Researcher: The target is a nucleotidyltransferase domain-containing protein from an unclassified Cryobacterium: MNARQELNRRVAAFADSSAPEGVTVALYGSVARGDSTKTSDVDLLVVFPDEVALDDRDEFVTGLRDNVQLWTGNDAQIYDLTESSLTRQKEDGDPIVDSWASEGIVVFGNSTLGMRKAP

The starting nanobody, numbered sequentially along its chain, is: QVQLQESGGGSVQAGGSLRLSCVASGSISSIILMDWYRQAPGKQRELVAGITSKGSIFYGDFVKGRFTISRDNAKNTVYLQMDSLKPEDTAVYYCAALTVLPGGRAVQYWGHGTQVTVSS

Predicted complex (target, then binder):
Amino acid sequence: MNARQELNRRVAAFADSSAPEGVTVALYGSVARGDSTKTSDVDLLVVFPDEVALDDRDEFVTGLRDNVQLWTGNDAQIYDLTESSLTRQKEDGDPIVDSWASEGIVVFGNSTLGMRKAP
Amino acid sequence: QVQLQESGGGSVQAGGSLRLSCVASGSISSIILMDWYRQAPGKQRELVAGITSKGSIFYGDFVKGRFTISRDNAKNTVYLQMDSLKPEDTAVYYCAALTVLPGGRAVQYWGHGTQVTVSS
């Protein structure tokens, strides 16, 4: 068992207990690629259904960031958006969407952008 | 605060079975994940199985298929059914609980462990 598997399991448990319905959480960046160092940021993507209120989004993102930082000792960088905003970014050809699609690992929720699911 | 008490350990011959229990007490509504870990002498502690408060289940890579985690919410108890035991399963087995404290921090509590010994 490795540090990424432990992180994924804790993120999944936290989201399962605390996330608004319909939320997807994915890992990306160096941790997802498997080339992270001890000081690498933990990069997370959070996709909310459009109907989730802004305060509920902020509450979940803050709790997730704080706990990932607590568990790992590293900075957590969370990129959060709605399903409709993700669709717009994809249509606009934003290169970050290509990065998520190619390297992202879904830790909780549904597969988005064709990303692989964590084991 | 959460307290965890393991039981059900003991000695068995290879091929045998054991059922471990972990009873949680204290602030049990704050638990989001309950796990079994094991540690053999001179080795790192490793995940055996885990179950979330909503019932999602995880197994360590090497034990899937021989061990089964389950829970009884009415008794605040998580079980580990261990079948087809091998001498390499000999270890102290620990219960752990990931709990969300007031203020939102999710921290892990540990039991004292129960010895499992499998003789050939």

Modeller: Every structure and binding effect discussed here is computed, not measured.

Researcher: What does Leu98Phe do? In the binder's CDR3, Leu98 rests against the target's Arg10.

Modeller: Predicted binding is reduced. The ring reaches the target's Arg10, Ala13 and Trp71, but the binder's Ile32, Tyr37 and Thr52 lose contacts. Its bulk probably displaces its neighbours.

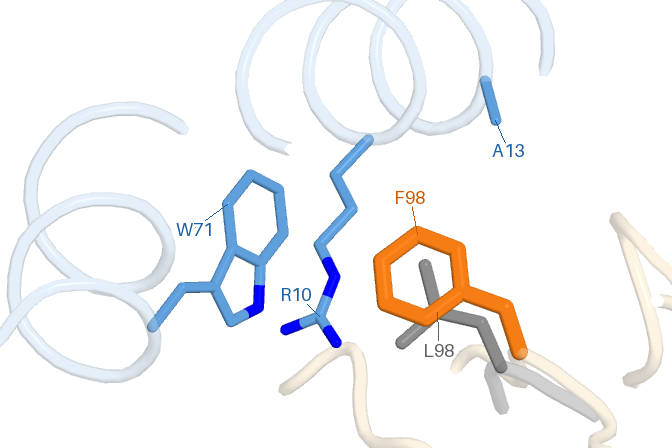
Leu98Phe beside Arg10, Ala13 and Trp71, with the old side chain gray, the new one orange and target residues blue. Here and below, any dashes link polar atoms that lie close in one sampled model; the text goes by what most predictions agree on, which may be fewer bonds.

Researcher: And Ala106Arg? This CDR3 alanine lies against the target's Trp71, and its backbone hydrogen-bonds to Asn67 and Trp71.

Modeller: It comes out far behind in the prediction, with no reliable binding arrangement. A long, charged side chain probably cannot fit where the backbone approaches so closely.

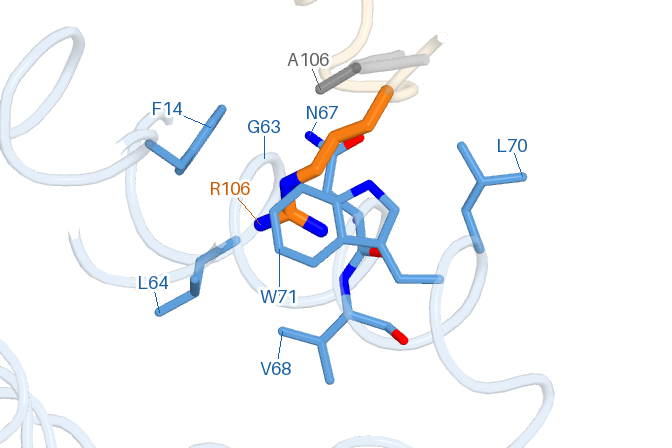
Ala106Arg overlaid on the earlier pose, near the target's Asn67, Leu70 and Trp71.

Researcher: What about Ile32Thr/Leu33Tyr/Asp35Ser in CDR1? Ile32 touches the target's Ala13, Phe14 and Ser17, Leu33 touches Ala13, and Asp35 forms a salt bridge with Arg9.

Modeller: That is expected to hurt badly, and the placement becomes uncertain. Losing both hydrophobic character at 32 and the salt bridge could explain it, but the effects cannot be separated.

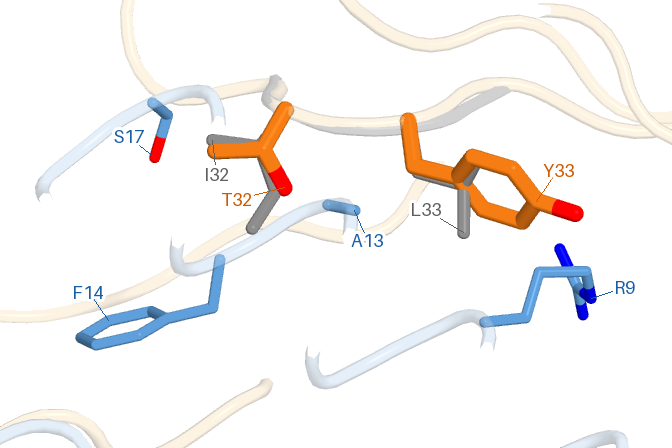
Ile32Thr and Leu33Tyr overlaid on the earlier pose, near the target's Arg9, Ala13, Phe14 and Ser17.

Researcher: Take Ile32Val/Leu98Ile/Gly104Glu. The first two touch the target helix carrying Arg10 and Phe14, while Gly104 in CDR3 makes a backbone hydrogen bond to the target's Asn67.

Modeller: It underperforms heavily in silico, without a trustworthy pose. Altered hydrophobic shapes may fit poorly, or the glutamate may repel the target's Glu59.

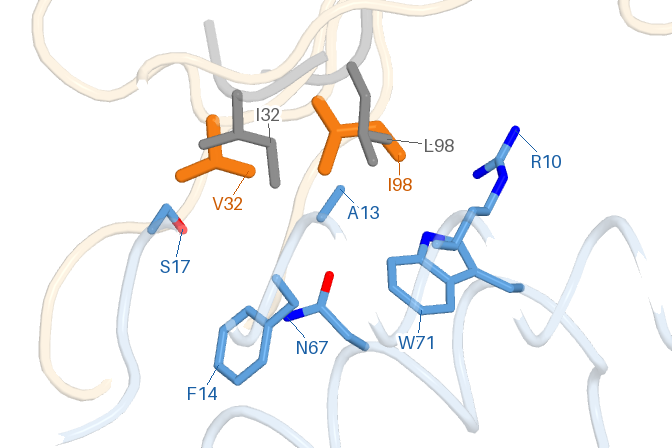
Ile32Val and Leu98Ile near the target's Arg10, Ala13, Phe14 and Trp71.

Researcher: How does Ile32Leu/Gly104Arg/Ala106Leu fare? It alters the contact with the target's Phe14 and both residues that bond to its Asn67.

Modeller: Predicted binding is greatly reduced, and no dependable complex emerges. Crowding at 106 would fit the Ala106Arg result, though the other changes may contribute.

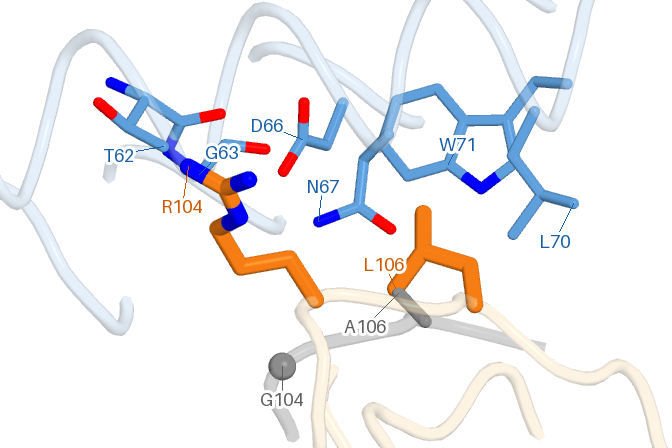
Ala106Leu and Gly104Arg overlaid on the earlier pose, near the target's Asn67, Leu70 and Trp71.

Researcher: And Asp35Tyr/Phe58Ile/Gly104Tyr? Asp35 and CDR2's Phe58 both meet the target's Arg9, and Gly104 bonds to its Asn67.

Modeller: This is expected to reduce affinity sharply, leaving the pose in doubt. Two new aromatic rings may be hard to accommodate, and Arg9 loses its acidic partner.

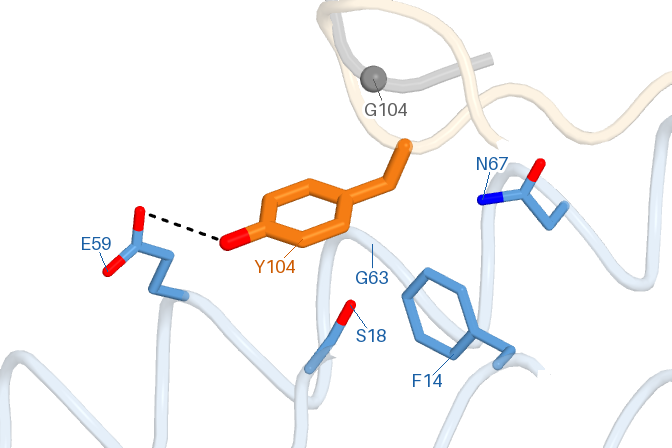
Gly104Tyr near the target's Phe14, Ser18, Glu59 and Asn67.

Researcher: What happens with Leu98Glu, at the leucine touching the target's Arg10?

Modeller: It falls far behind in the prediction. The glutamate gains a salt bridge with Arg10 and a hydrogen bond to the target's Trp71, but the binder's Ala106 loses its own bond to Trp71, and Arg105 leaves the target's Leu70. Burying a charge here may cost more than the new bonds repay.

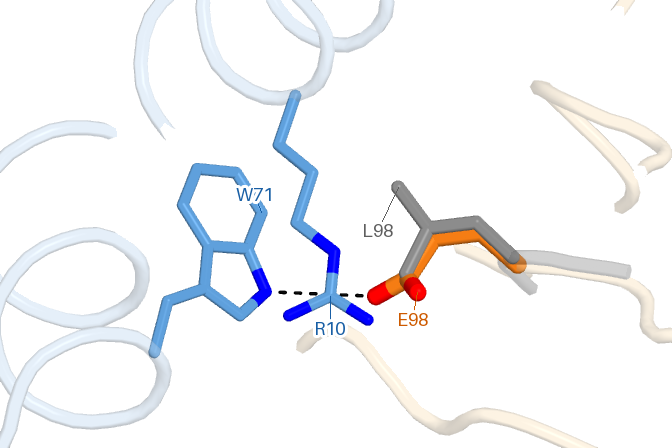
Leu98Glu with the target's Arg10 and Trp71.

Researcher: What of Asp35Glu/Phe58Glu/Ala106Leu? The first two contact the target's Arg9, and Ala106 its Asn67 and Trp71.

Modeller: It strongly underperforms in silico, with no credible arrangement. Every design enlarging Ala106 has done so, which suggests a tight space, although the glutamates may also matter.

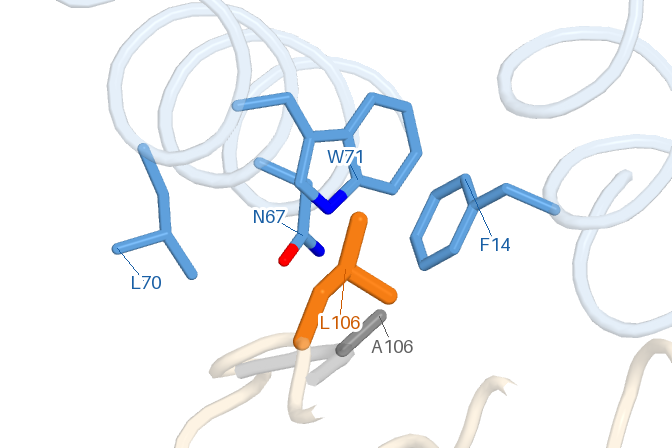
Ala106Leu overlaid on the earlier pose, near the target's Phe14, Asn67, Leu70 and Trp71.

Researcher: Consider Met34Thr/Phe58Ala/Gly104Leu. Met34 in CDR1 has no lasting target contact, Phe58 lies against the target's Arg9, and Gly104 bonds to its Asn67.

Modeller: Predicted binding is improved, making this the best design so far. Leu104 keeps the backbone bond and nestles against the target's Phe14, Ser18 and Glu59. Ala58 only grazes Arg9, and Thr34 makes no steady contact. The pose shifts, with the binder's Tyr37 losing hydrogen bonds and Arg45 pairing with the target's Glu6. Filling space beside Phe14 plausibly helps, but no change is tested alone.

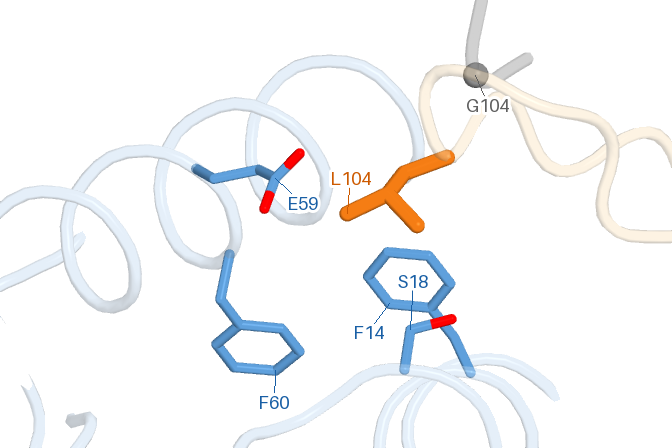
Gly104Leu with the target's Phe14, Ser18, Glu59 and Phe60.

Researcher: Building on that, what about Gly50Asp? This CDR2 glycine just brushes the target's Arg9.

Modeller: Predicted binding is essentially unchanged, so Gly50 stays. Asp50 forms a salt bridge with Arg9 while the binder's Asp35 loses its own, apparently trading one partner for another.

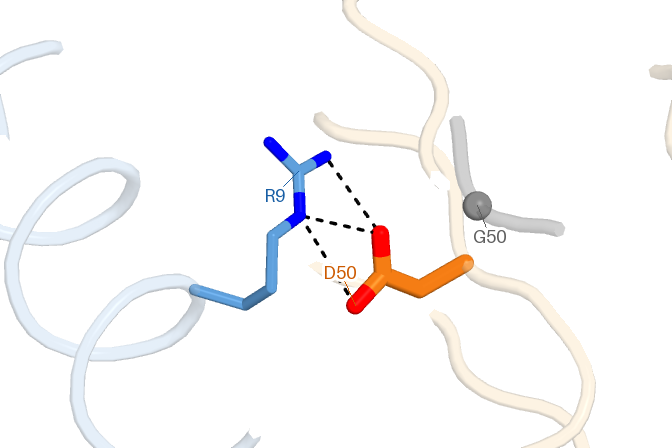
Gly50Asp with the target's Arg9.

Researcher: And Gln108Glu? This CDR3 glutamine touches and hydrogen-bonds to the target's Arg10.

Modeller: It comes out ahead in the prediction and becomes the best design so far. Glu108 forms a salt bridge with Arg10, and the binder's Ile32 regains contact with the target's Phe14. Charge pairing likely helps, even though the binder's Arg45 loses its bridge to the target's Glu6.

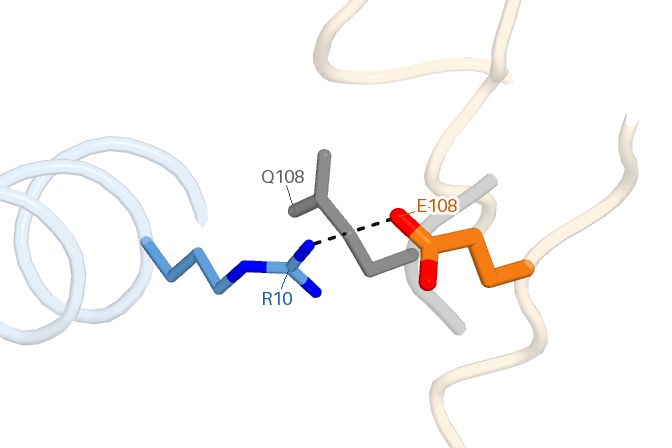
Gln108Glu with the target's Arg10.

Researcher: What does Tyr59Val do? The binder's Tyr59, in CDR2, hardly reaches the target's Met1.

Modeller: The prediction is about level, and the change is not kept. Valine is just as peripheral, so this position probably contributes little.

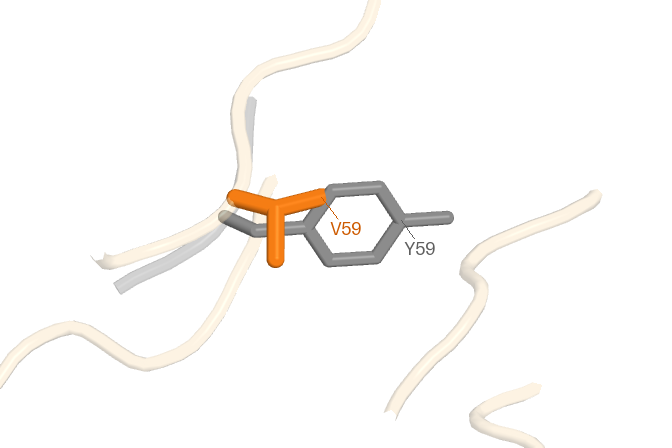
Tyr59Val, with no target residue close enough to be drawn.

Researcher: How about Lys54Tyr/Leu98Lys/Leu104Ala? CDR2's Lys54 forms a salt bridge with the target's Asp16, Leu98 now touches its Arg10 and Trp71, and Leu104 its Phe14, Ser18 and Glu59.

Modeller: These are expected to hurt severely, and the pose is unreliable. The design removes a charge pair, puts a positive charge beside Arg10 and shrinks a hydrophobic contact, any of which could be responsible.

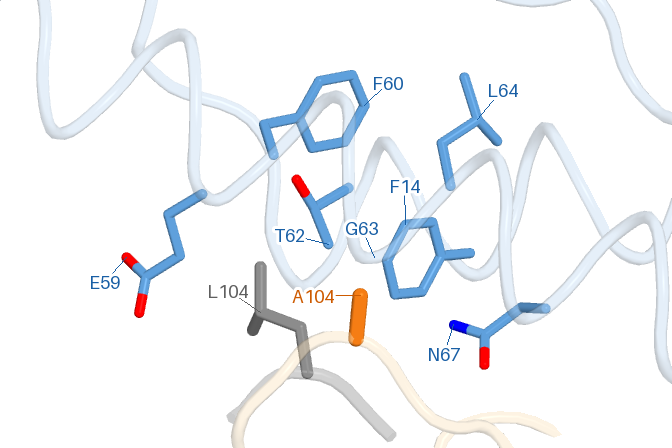
Leu104Ala overlaid on the earlier pose, near the target's Phe14, Glu59, Phe60 and Asn67.

Researcher: And Leu33Val? Leu33 now leans on the target's Arg9.

Modeller: It performs about the same in silico, so leucine stays. Valine only skims the target's Arg9 and Ala13, suggesting that the leucine's contact is worth little.

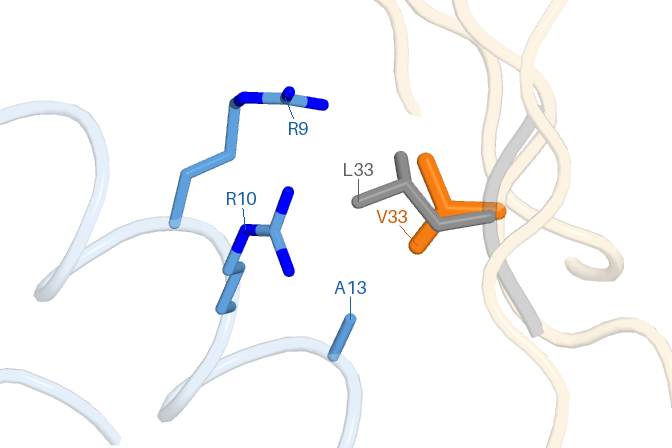
Leu33Val near the target's Arg9, Arg10 and Ala13.

Researcher: What about Leu33Ile/Glu108Tyr? Leu33 touches the target's Arg9, and Glu108 pairs with its Arg10.

Modeller: The pair is expected to enhance affinity, giving the best design so far. Ile33 contacts the target's Arg9, Arg10 and Ala13, while Tyr108 lies against Arg10 and hydrogen-bonds to it. The binder's Ala106 also regains its bond to the target's Trp71. Broader packing may outweigh the lost salt bridge, though neither change can be credited alone.

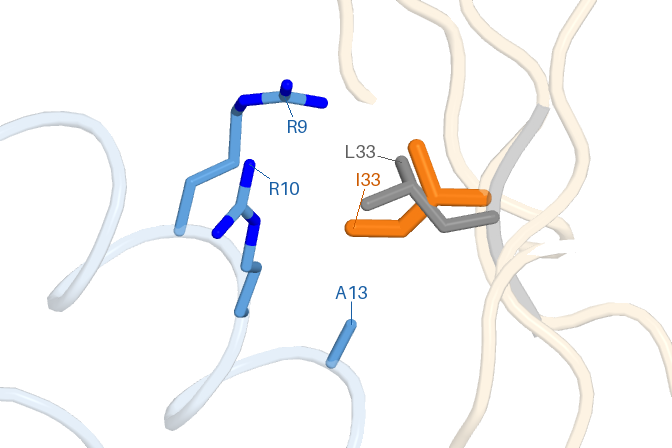
Leu33Ile with the target's Arg9, Arg10 and Ala13.

Researcher: Take Lys54Tyr/Leu98Val/Leu104Trp. Lys54 pairs with the target's Asp16, Leu98 meets its Arg10 and Trp71, and Leu104 sits by its Phe14.

Modeller: Predicted binding is greatly reduced, with no convincing placement. Tryptophan may be too large, but the lost salt bridge and the shorter side chain at 98 are also suspects.

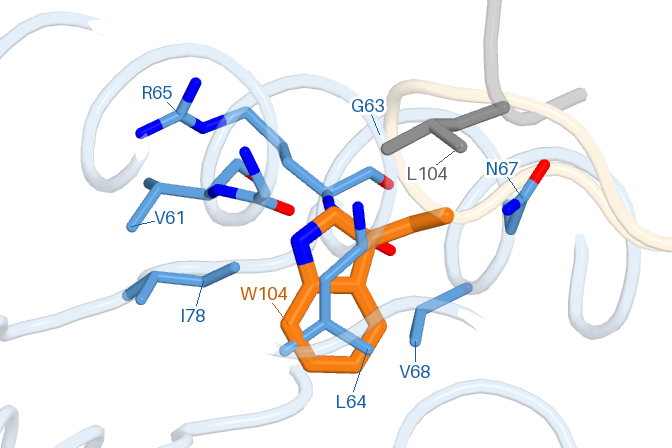
Leu104Trp overlaid on the earlier pose, near the target's Phe60, Gly63, Leu64 and Asn67.

Researcher: And Tyr59Leu/Leu104Pro? Tyr59 grazes the target's Met1, while Leu104 touches its Phe14, Ser18 and Glu59 and bonds to Asn67.

Modeller: It comes out behind in the prediction. Pro104 keeps Phe14 and Asn67 but loses Ser18 and Glu59, and the binder's Ile32 slips off Phe14. Leu59 remains peripheral, and valine was tolerated there, so proline is the likelier cause.

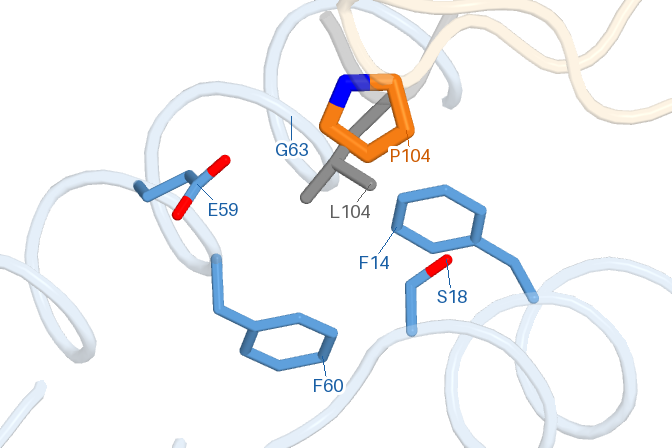
Leu104Pro near the target's Phe14, Ser18, Glu59 and Phe60.

Researcher: Which design is best overall?

Modeller: The one carrying Leu33Ile/Met34Thr/Phe58Ala/Gly104Leu/Gln108Tyr. It comes out far ahead of the start in the prediction, with a confidently modelled interface: QVQLQESGGGSVQAGGSLRLSCVASGSISSIIITDWYRQAPGKQRELVAGITSKGSIAYGDFVKGRFTISRDNAKNTVYLQMDSLKPEDTAVYYCAALTVLPGLRAVYYWGHGTQVTVSS

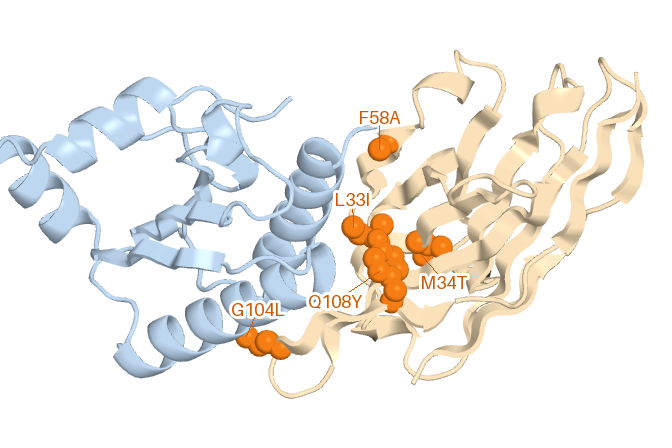
The whole final complex, with the target pale blue, the binder pale orange and side chains differing from the start as orange spheres.

Researcher: What does this target want from a binder?

Modeller: The predictions favor medium-sized aliphatic side chains against its helices: the binder's Ile32 and Ile33 around the target's Ala13, Leu98 against Arg10 and Trp71, and Leu104 beside Phe14, Ser18 and Glu59. Position 106 appears to need a small residue, leaving the backbone at 104 and 106 able to bond to Asn67, and at 106 to Trp71.

They also favor partners for the target's charges: the binder's Asp35 for Arg9, Lys54 for Asp16, and glutamate or tyrosine at 108 for Arg10, with tyrosine appearing in the best design alongside Ile33.

They argue against bulk at 106, a ring or charge at 98, and probably proline or large aromatics at 104, though much of this evidence comes from combined changes. A new salt bridge offers no predicted gain here when it merely replaces another or disrupts neighbouring contacts.